# Minibinder mutations against a HypC/HupF chaperone

The target is the hydrogenase assembly chaperone HypC/HupF from Thermoproteaceae. The site is mostly helical, with adjoining strands and loops, and the design that covers it is a 75-residue minibinder.

Target sequence: MCWAVPSVVKRIEGGIAFVDPGDGVERPAVVGIEEGQLQVGDLVMVHAGVIIAKVDMESLKESMEMWKQMARELAASTGEDPDAAAKVIEEEMWRVLKIAEEVRQGVSRGLKELA

Starting binder: SMRNMLREAMTVGLDIMDDLLPMESDEEGFEKLKELANSEKYKKRKMAQMVIKVMIQNPDNFKRMLRYIKSIHQQ

Computed backbone of the complex, before any changes:
Amino acid sequence: MCWAVPSVVKRIEGGIAFVDPGDGVERPAVVGIEEGQLQVGDLVMVHAGVIIAKVDMESLKESMEMWKQMARELAASTGEDPDAAAKVIEEEMWRVLKIAEEVRQGVSRGLKELA
Amino acid sequence: SMRNMLREAMTVGLDIMDDLLPMESDEEGFEKLKELANSEKYKKRKMAQMVIKVMIQNPDNFKRMLRYIKSIHQQ
Repeated sequence: MCWAVPSVVKRIEGGIAFVDPGDGVERPAVVGIEEGQLQVGDLVMVHAGVIIAKVDMESLKESMEMWKQMARELAASTGEDPDAAAKVIEEEMWRVLKIAEEVRQGVSRGLKELA
Repeated sequence: SMRNMLREAMTVGLDIMDDLLPMESDEEGFEKLKELANSEKYKKRKMAQMVIKVMIQNPDNFKRMLRYIKSIHQQ
């Protein structure tokens, strides 16, 4: 789990949310923010199995750039390509954004089908 | 792999930032970061040493990260 790459809320069952960090696998996390603030399709930061914040686009961009800079420096210190490391971080962020859009579309479709 | 290394580094980075949350200022956080390098929790963990070194060498990015983490704990 990594707060540089947020997770997407796929479903909520009481105080537990099931989140996907971008690999298609749901994982349980305790809801650590106010219950009314969390919705399916939200992007969230998870730390130690607890949802500690919702992530909006501005927060995501800020965290992404901070982690890309750290990734560049780690790669340089180990003889790896800094730009390749930064690109890995960026690609994981975009994957999560795509999943969030897909989940939000699925929720909209499911609401139409309720009797 | 590079992805796995970065995931491990970010996990360790989260642990470090959690230890720094009680610090009242960026400067206090930075001084505590240097102390953590010699702590029992981190001194024998290779990835932690690499992450702390990068944070020390990039103080502006470290301070932005610490401010960001503090802000999201206030939601």

On the target, the helical part of the site includes Met66, Trp67, Met70, Glu73 and Leu74, then Val88, Glu92 and Arg95 further along. Its strands contribute residues such as Met45, His47 and Ile52.

All structures and outcomes here are computed predictions, unverified by experiment. Each round mutates the incumbent, meaning the best design so far, and is judged against it.

## Round 1: Met65→Tyr

I'd flag Met65→Tyr as far looser in predicted binding than the starting design. The methionine, on binder helix 4, rests against target Met66 and Trp67. Tyrosine keeps those neighbours and adds a hydrogen bond to that tryptophan, but binder Asn61 loses its hydrogen bond to the backbone of target Met66. The rigid ring may fit less comfortably than a flexible methionine.

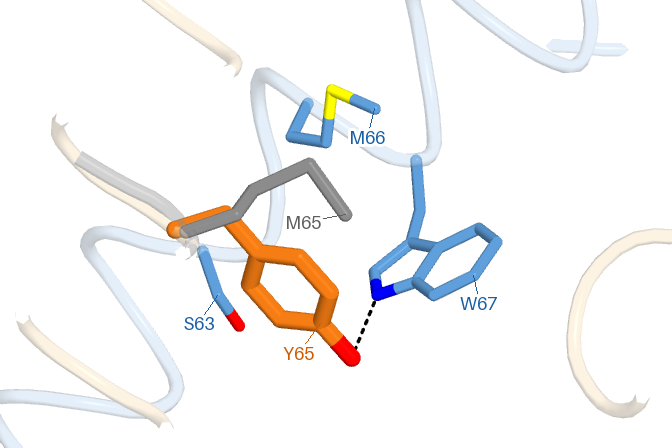
Met65→Tyr, with the old binder laid onto the new pose, the old side chain gray, the new one orange, and target Ser63, Met66 and Trp67 blue. The close-ups each come from a single predicted structure, whose polar contacts are dashed; the text goes by what most predictions agree on, which may be fewer bonds.

## Round 2: Met65→Gln

If I had to sum up the prediction for Met65→Gln, it'd be "much worse". The variant cannot be placed reliably on the target, so there are no new contacts to read. Glutamine is about as long as methionine, which suggests that its polar amide is the trouble beside target Met66 and Trp67. The binder keeps Met65.

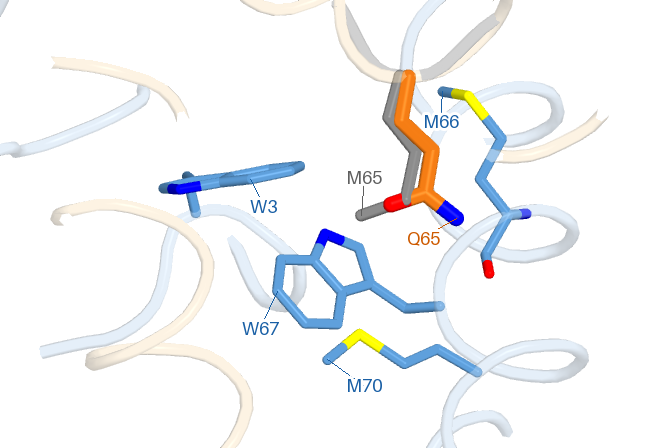
Met65→Gln laid onto the earlier design's pose, with target Trp3, Met66, Trp67 and Met70.

## Round 3: Met5→Leu

Met5→Leu, applied to the starting design, yields a binder predicted to be looser. The methionine on helix 1 only grazes target Thr78, and leucine makes no consistent contact. Elsewhere, binder Arg7 comes close to target Arg95. Those like charges could cost something, but the contacts at position 5 itself don't explain the drop.

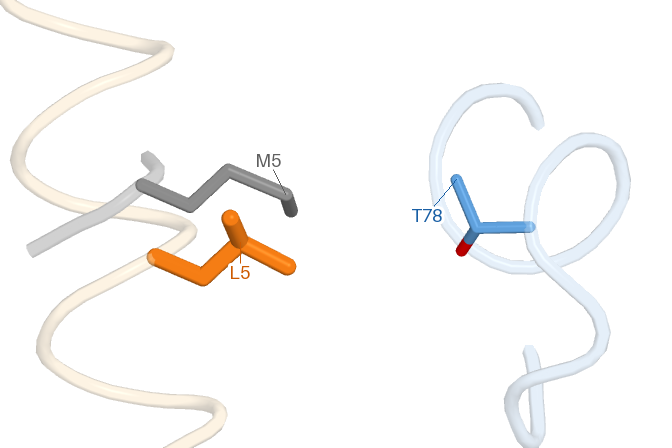
Met5→Leu near target Thr78.

## Round 4: Asn61→Leu

If Asn61→Leu is made, binding is expected to be better, and this variant becomes the incumbent. The asparagine on helix 4 hydrogen-bonds to the backbone of target Met66 and leans on target Gln69. Leucine gives up the bond and sits against target Met66, Gln69 and Met70. My inference is that covering these greasy methionines is worth more than a hydrogen bond that must compete with water.

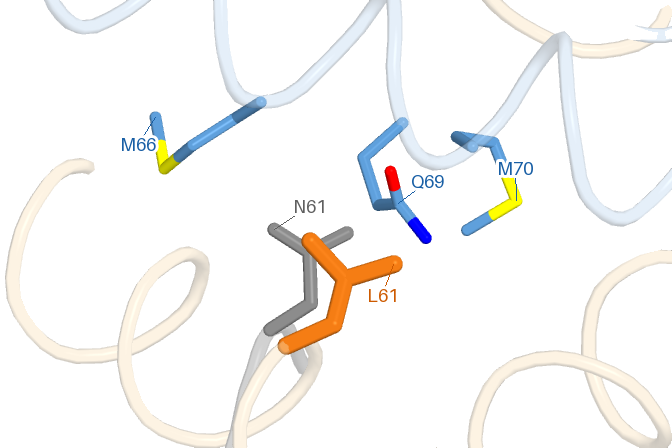
Asn61→Leu with target Met66, Gln69 and Met70.

## Round 5: Asn58→Asp

Applied to the incumbent, Asn58→Asp strongly disfavors predicted binding. This binder loop residue lies against target Glu73, and with aspartate there the complex has no dependable arrangement. The mutation preserves shape while adding a negative charge beside a glutamate, so repulsion is the likely cause.

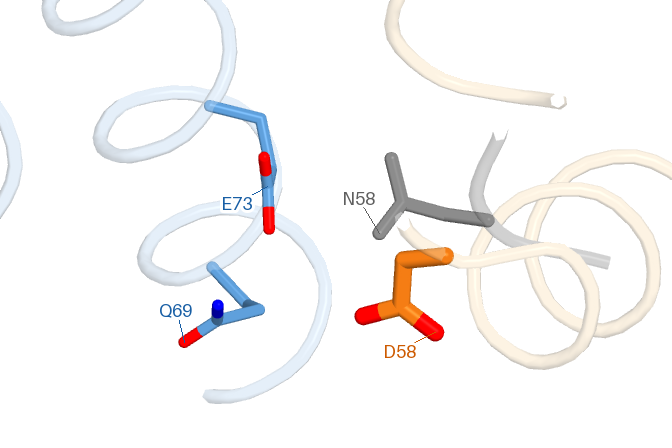
Asn58→Asp with target Gln69 and Glu73.

## Round 6: Met5→Val

Predicted affinity following Met5→Val is maintained relative to the incumbent. Neither side chain holds a lasting contact with the target, so shortening this one presumably takes little from the interface. A tie leaves the incumbent in place, and the binder keeps Met5.

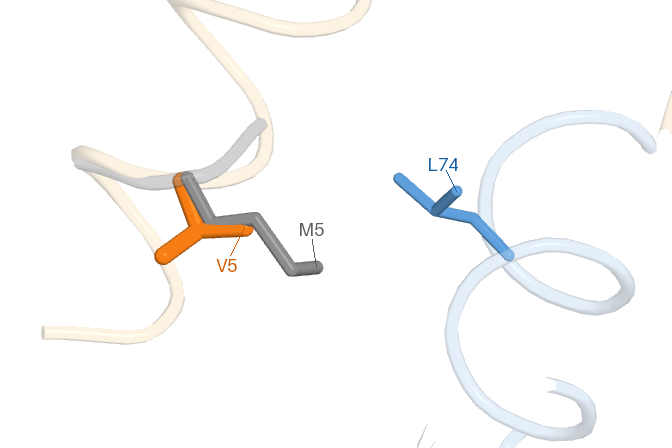
Met5→Val near target Leu74.

## Round 7: Val51→Gln

I'd flag Val51→Gln as indistinguishable from the incumbent in modelled binding. The valine on helix 3 touches target Leu74. The longer glutamine also reaches target Met70, while binder Val54 loses its contact with target Leu74. The gain and loss may simply cancel, and valine stays.

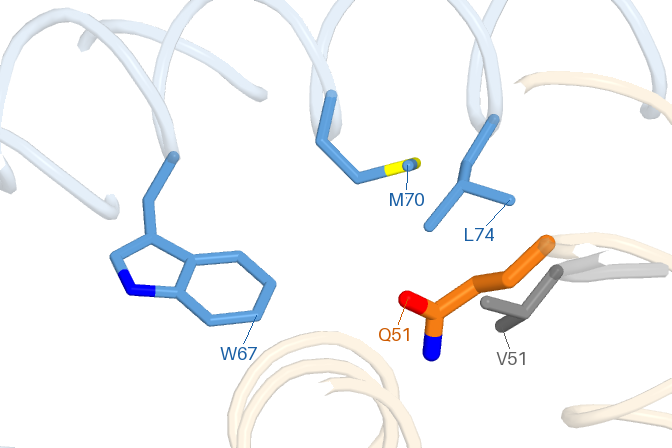
Val51→Gln with target Trp67, Met70 and Leu74.

## Round 8: Asp18→Leu

In a word, the prediction for Asp18→Leu is "better". The aspartate on helix 1 hardly reaches target His47, whereas leucine settles against His47 and Ile52 on the target's strands. A nonpolar side chain is cheaper to bury than a carboxylate, which plausibly explains the gain.

Contacts shift elsewhere too. Binder Leu6 and Ala9 pick up target Leu74, and binder Met10 meets target Ala71, while binder Leu14 and Met55 let go of target Trp67 and Met70, respectively. The incumbent now carries Leu18 and Leu61.

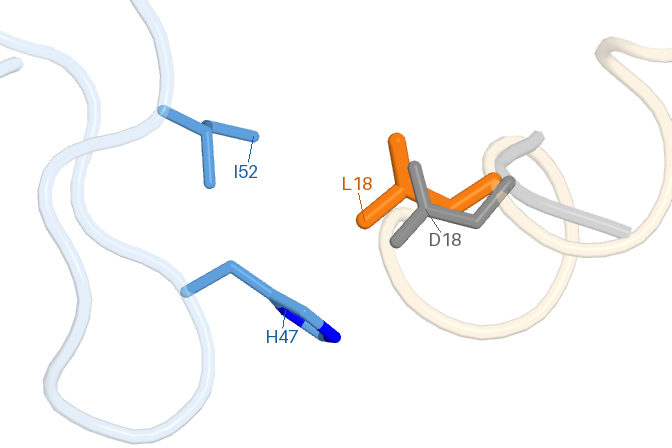
Asp18→Leu with target His47 and Ile52.

## Round 9: Leu61→Trp

Leu61→Trp, applied to this binder, yields far looser computed binding. Leucine fits against target Met66, Gln69 and Met70, but the tryptophan variant finds no trustworthy placement. The indole is probably too bulky, so the position seems to need moderate size as well as nonpolar character.

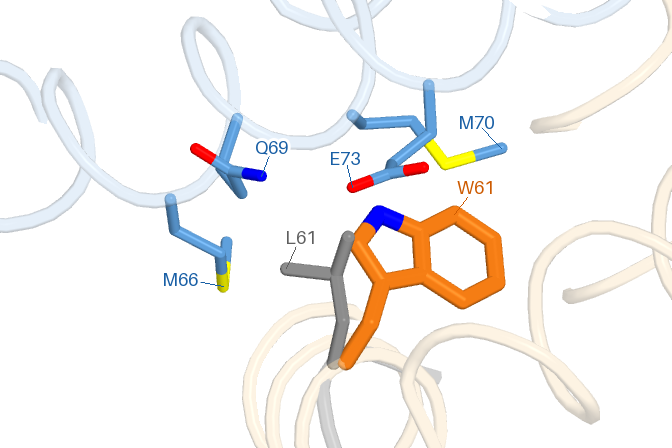
Leu61→Trp laid onto the earlier design's pose, with target Met66, Gln69, Met70 and Glu73.

## Round 10: Tyr68→Trp

If Tyr68→Trp is made, binding is expected to be comparable. The tyrosine on helix 4 lies against target Ser63, Met66 and Trp67. Tryptophan trades target Trp67 for Met45 and hydrogen-bonds to the backbone and side chain of target Ser59.

Binder Leu14 gains target Ala4, and binder Val51 and Met55 gain target Met70, but helix 1 loses the contacts with target Ala71 and Leu74 that arrived in round 8. The changes apparently balance, and tyrosine stays.

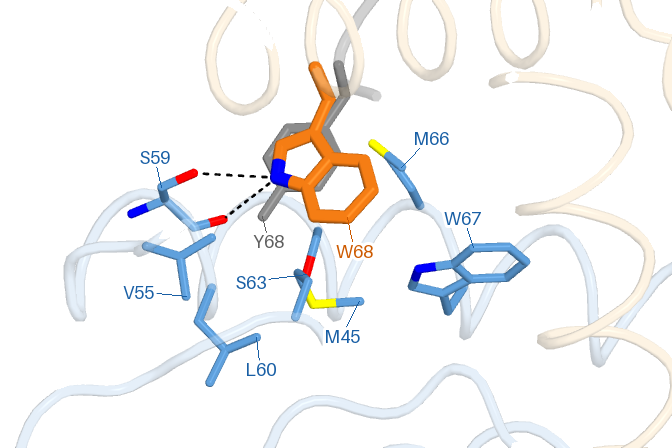
Tyr68→Trp with target residues including Met45, Ser59, Ser63, Met66 and Trp67.

## Round 11: Tyr68→Phe

Applied to the incumbent, Tyr68→Phe is predicted to be binding-neutral. Phenylalanine holds on to target Ser63 and Met66 but not Trp67. The same helix 1 contacts drop away, while binder Met55 gains target Met70 and binder Gln75 gains target Ala53. With tyrosine, tryptophan and phenylalanine all level, the hydroxyl looks dispensable.

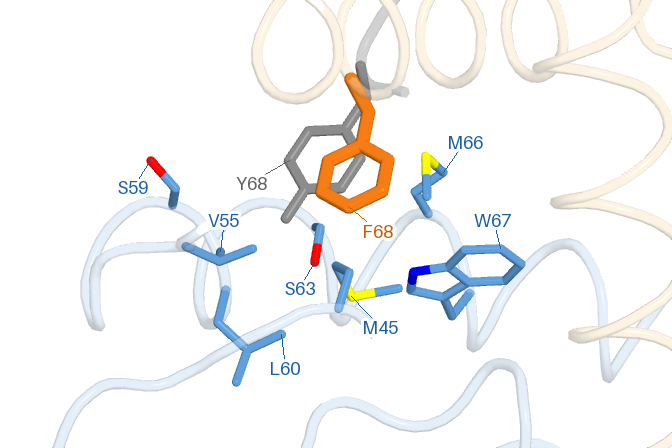
Tyr68→Phe with target residues including Ser59, Ser63, Met66 and Trp67.

## Round 12: Met5→Ile

Computed affinity holds steady following Met5→Ile. In this incumbent the methionine brushes target Leu74, Ala75 and Thr78. Isoleucine has no regular partner, and binder Leu6 loses target Leu74 at no evident cost. Position 5 looks peripheral, which leaves the earlier leucine penalty without a clear explanation.

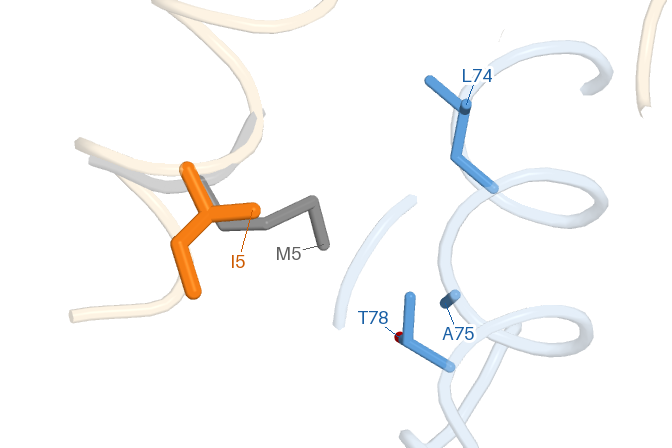
Met5→Ile near target Leu74, Ala75 and Thr78.

## Round 13: Ile69→His and His73→Leu

I'd flag Ile69→His with His73→Leu as tighter in predicted binding, and both mutations join the incumbent. On binder helix 4, Ile69 contacts target Met45 and Trp67, whereas histidine only skims that methionine. At binder position 73, old and new side chains both rest on target Ile52.

Binder Met10 gains target Val5, and binder Val51 and Met55 gain target Met70, while the round 8 contacts with target Ala71 and Leu74 disappear. Leucine may suit the target's nonpolar Ile52 better than histidine does, but the mutations come together and neither can claim the credit.

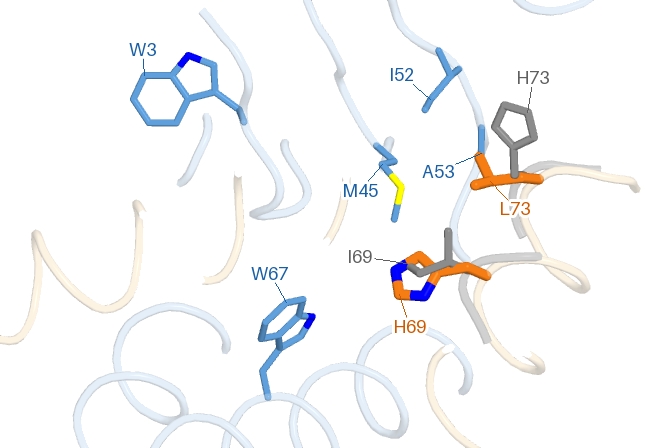
Ile69→His and His73→Leu with target Trp3, Met45, Ile52, Ala53 and Trp67.

## Round 14: Ile72→Thr

My one-word summary of the prediction for Ile72→Thr is "neutral". Isoleucine presses on target Met45, while the smaller threonine lightly touches target Met45, Ala53, Lys54, Val55 and Ser59. Its neighbours may compensate, since binder Leu73 now reaches target Met45 and binder Tyr68 gains a hydrogen bond to target Ser59. Isoleucine stays.

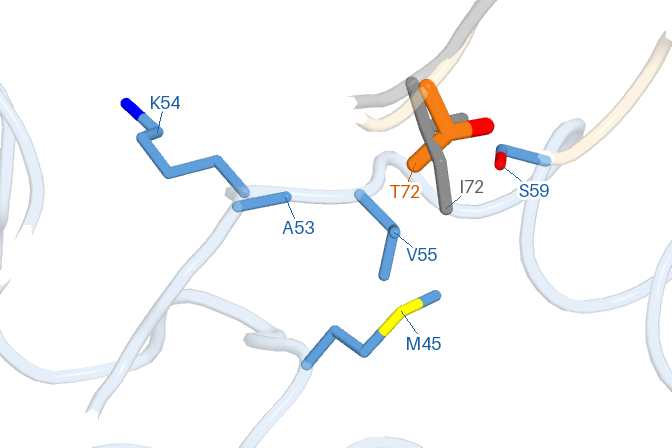
Ile72→Thr with target Met45, Ala53, Lys54, Val55 and Ser59.

## Round 15: Arg3→Met

Arg3→Met yields a binder modelled as equivalent to the incumbent. The arginine on helix 1 lies against target Val88 and forms a salt bridge with target Glu92, but it also sits near target Arg95. Methionine contacts the same valine and glutamate without a charge. Removing an attraction and a repulsion together probably evens out.

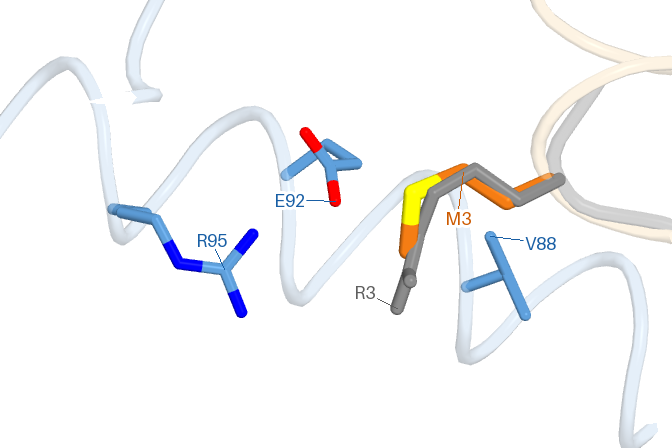
Arg3→Met with target Val88, Glu92 and Arg95.

## Round 16: Met2→Ser

If Met2→Ser is made, expected binding is much the same. Methionine lies across target Glu80, Ala84 and Ala85, and serine sustains none of that. Contacts at the very tip of the binder's helix may be too exposed or mobile to contribute much.

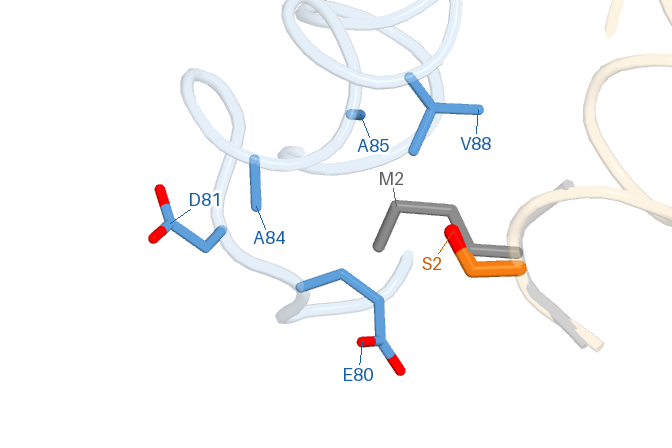
Met2→Ser with target Glu80, Asp81, Ala84, Ala85 and Val88.

## Round 17: Leu73→Val

Applied to the incumbent, Leu73→Val is neutral for predicted binding. Leucine sits on target Ile52, while the shorter valine only just reaches target Ile52 and Ala53. Binder Tyr68 again gains a hydrogen bond to target Ser59. Either that offsets the loss or close packing here matters little, and leucine stays.

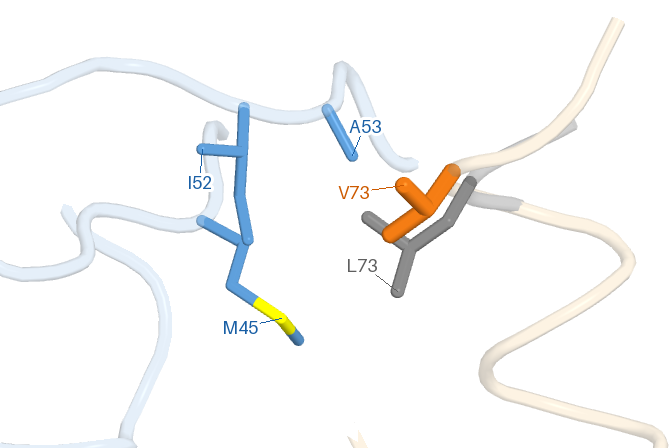
Leu73→Val with target Met45, Ile52 and Ala53.

## The final design: Asp18→Leu, Asn61→Leu, Ile69→His and His73→Leu

The best design overall is the one from round 13, predicted to bind far better than the start.

Final binder: SMRNMLREAMTVGLDIMLDLLPMESDEEGFEKLKELANSEKYKKRKMAQMVIKVMIQNPDLFKRMLRYHKSILQQ

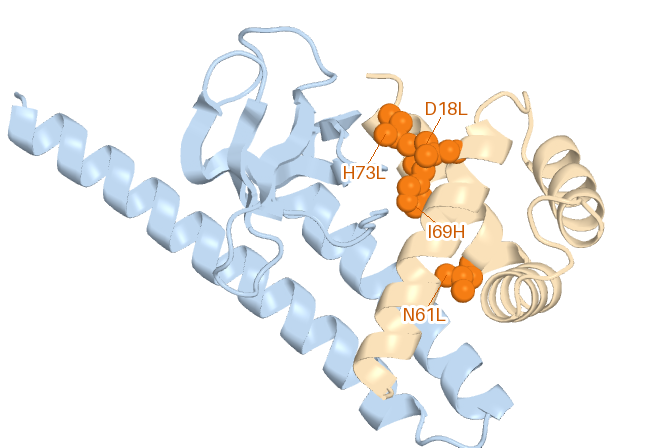
The whole final complex, with the target pale blue, the binder pale orange and the side chains that differ from the start as orange spheres.

## What this target wants from a binder

The predictions favor medium-sized nonpolar side chains over the target's Met66, Trp67 and Met70. At binder position 61, leucine beats asparagine and far outdoes tryptophan. At 65, methionine is strongly preferred to tyrosine or glutamine. Binder Met50, Val51, Val54 and Met55 continue the cover across target Met70 and Leu74, and any of the aromatics tried serves at binder position 68.

On the target's strands, the predictions favor leucine over aspartate at binder position 18, facing target His47 and Ile52. They also favor binder His69 and Leu73 as a pair. Binder Leu6, Met10, Thr11 and Leu14 complete the modelled contact along helix 1, though their preferences are untested. Binder positions 2, 3, 51, 72 and 73 each tolerate a substitution, so a visible contact need not be an essential one.

The changes to avoid, on these predictions, are a negative charge at binder position 58 beside target Glu73, a very large ring at binder position 61, and a polar amide or phenol ring at 65. Leucine at binder position 5 is also disfavored, for reasons the contacts leave open.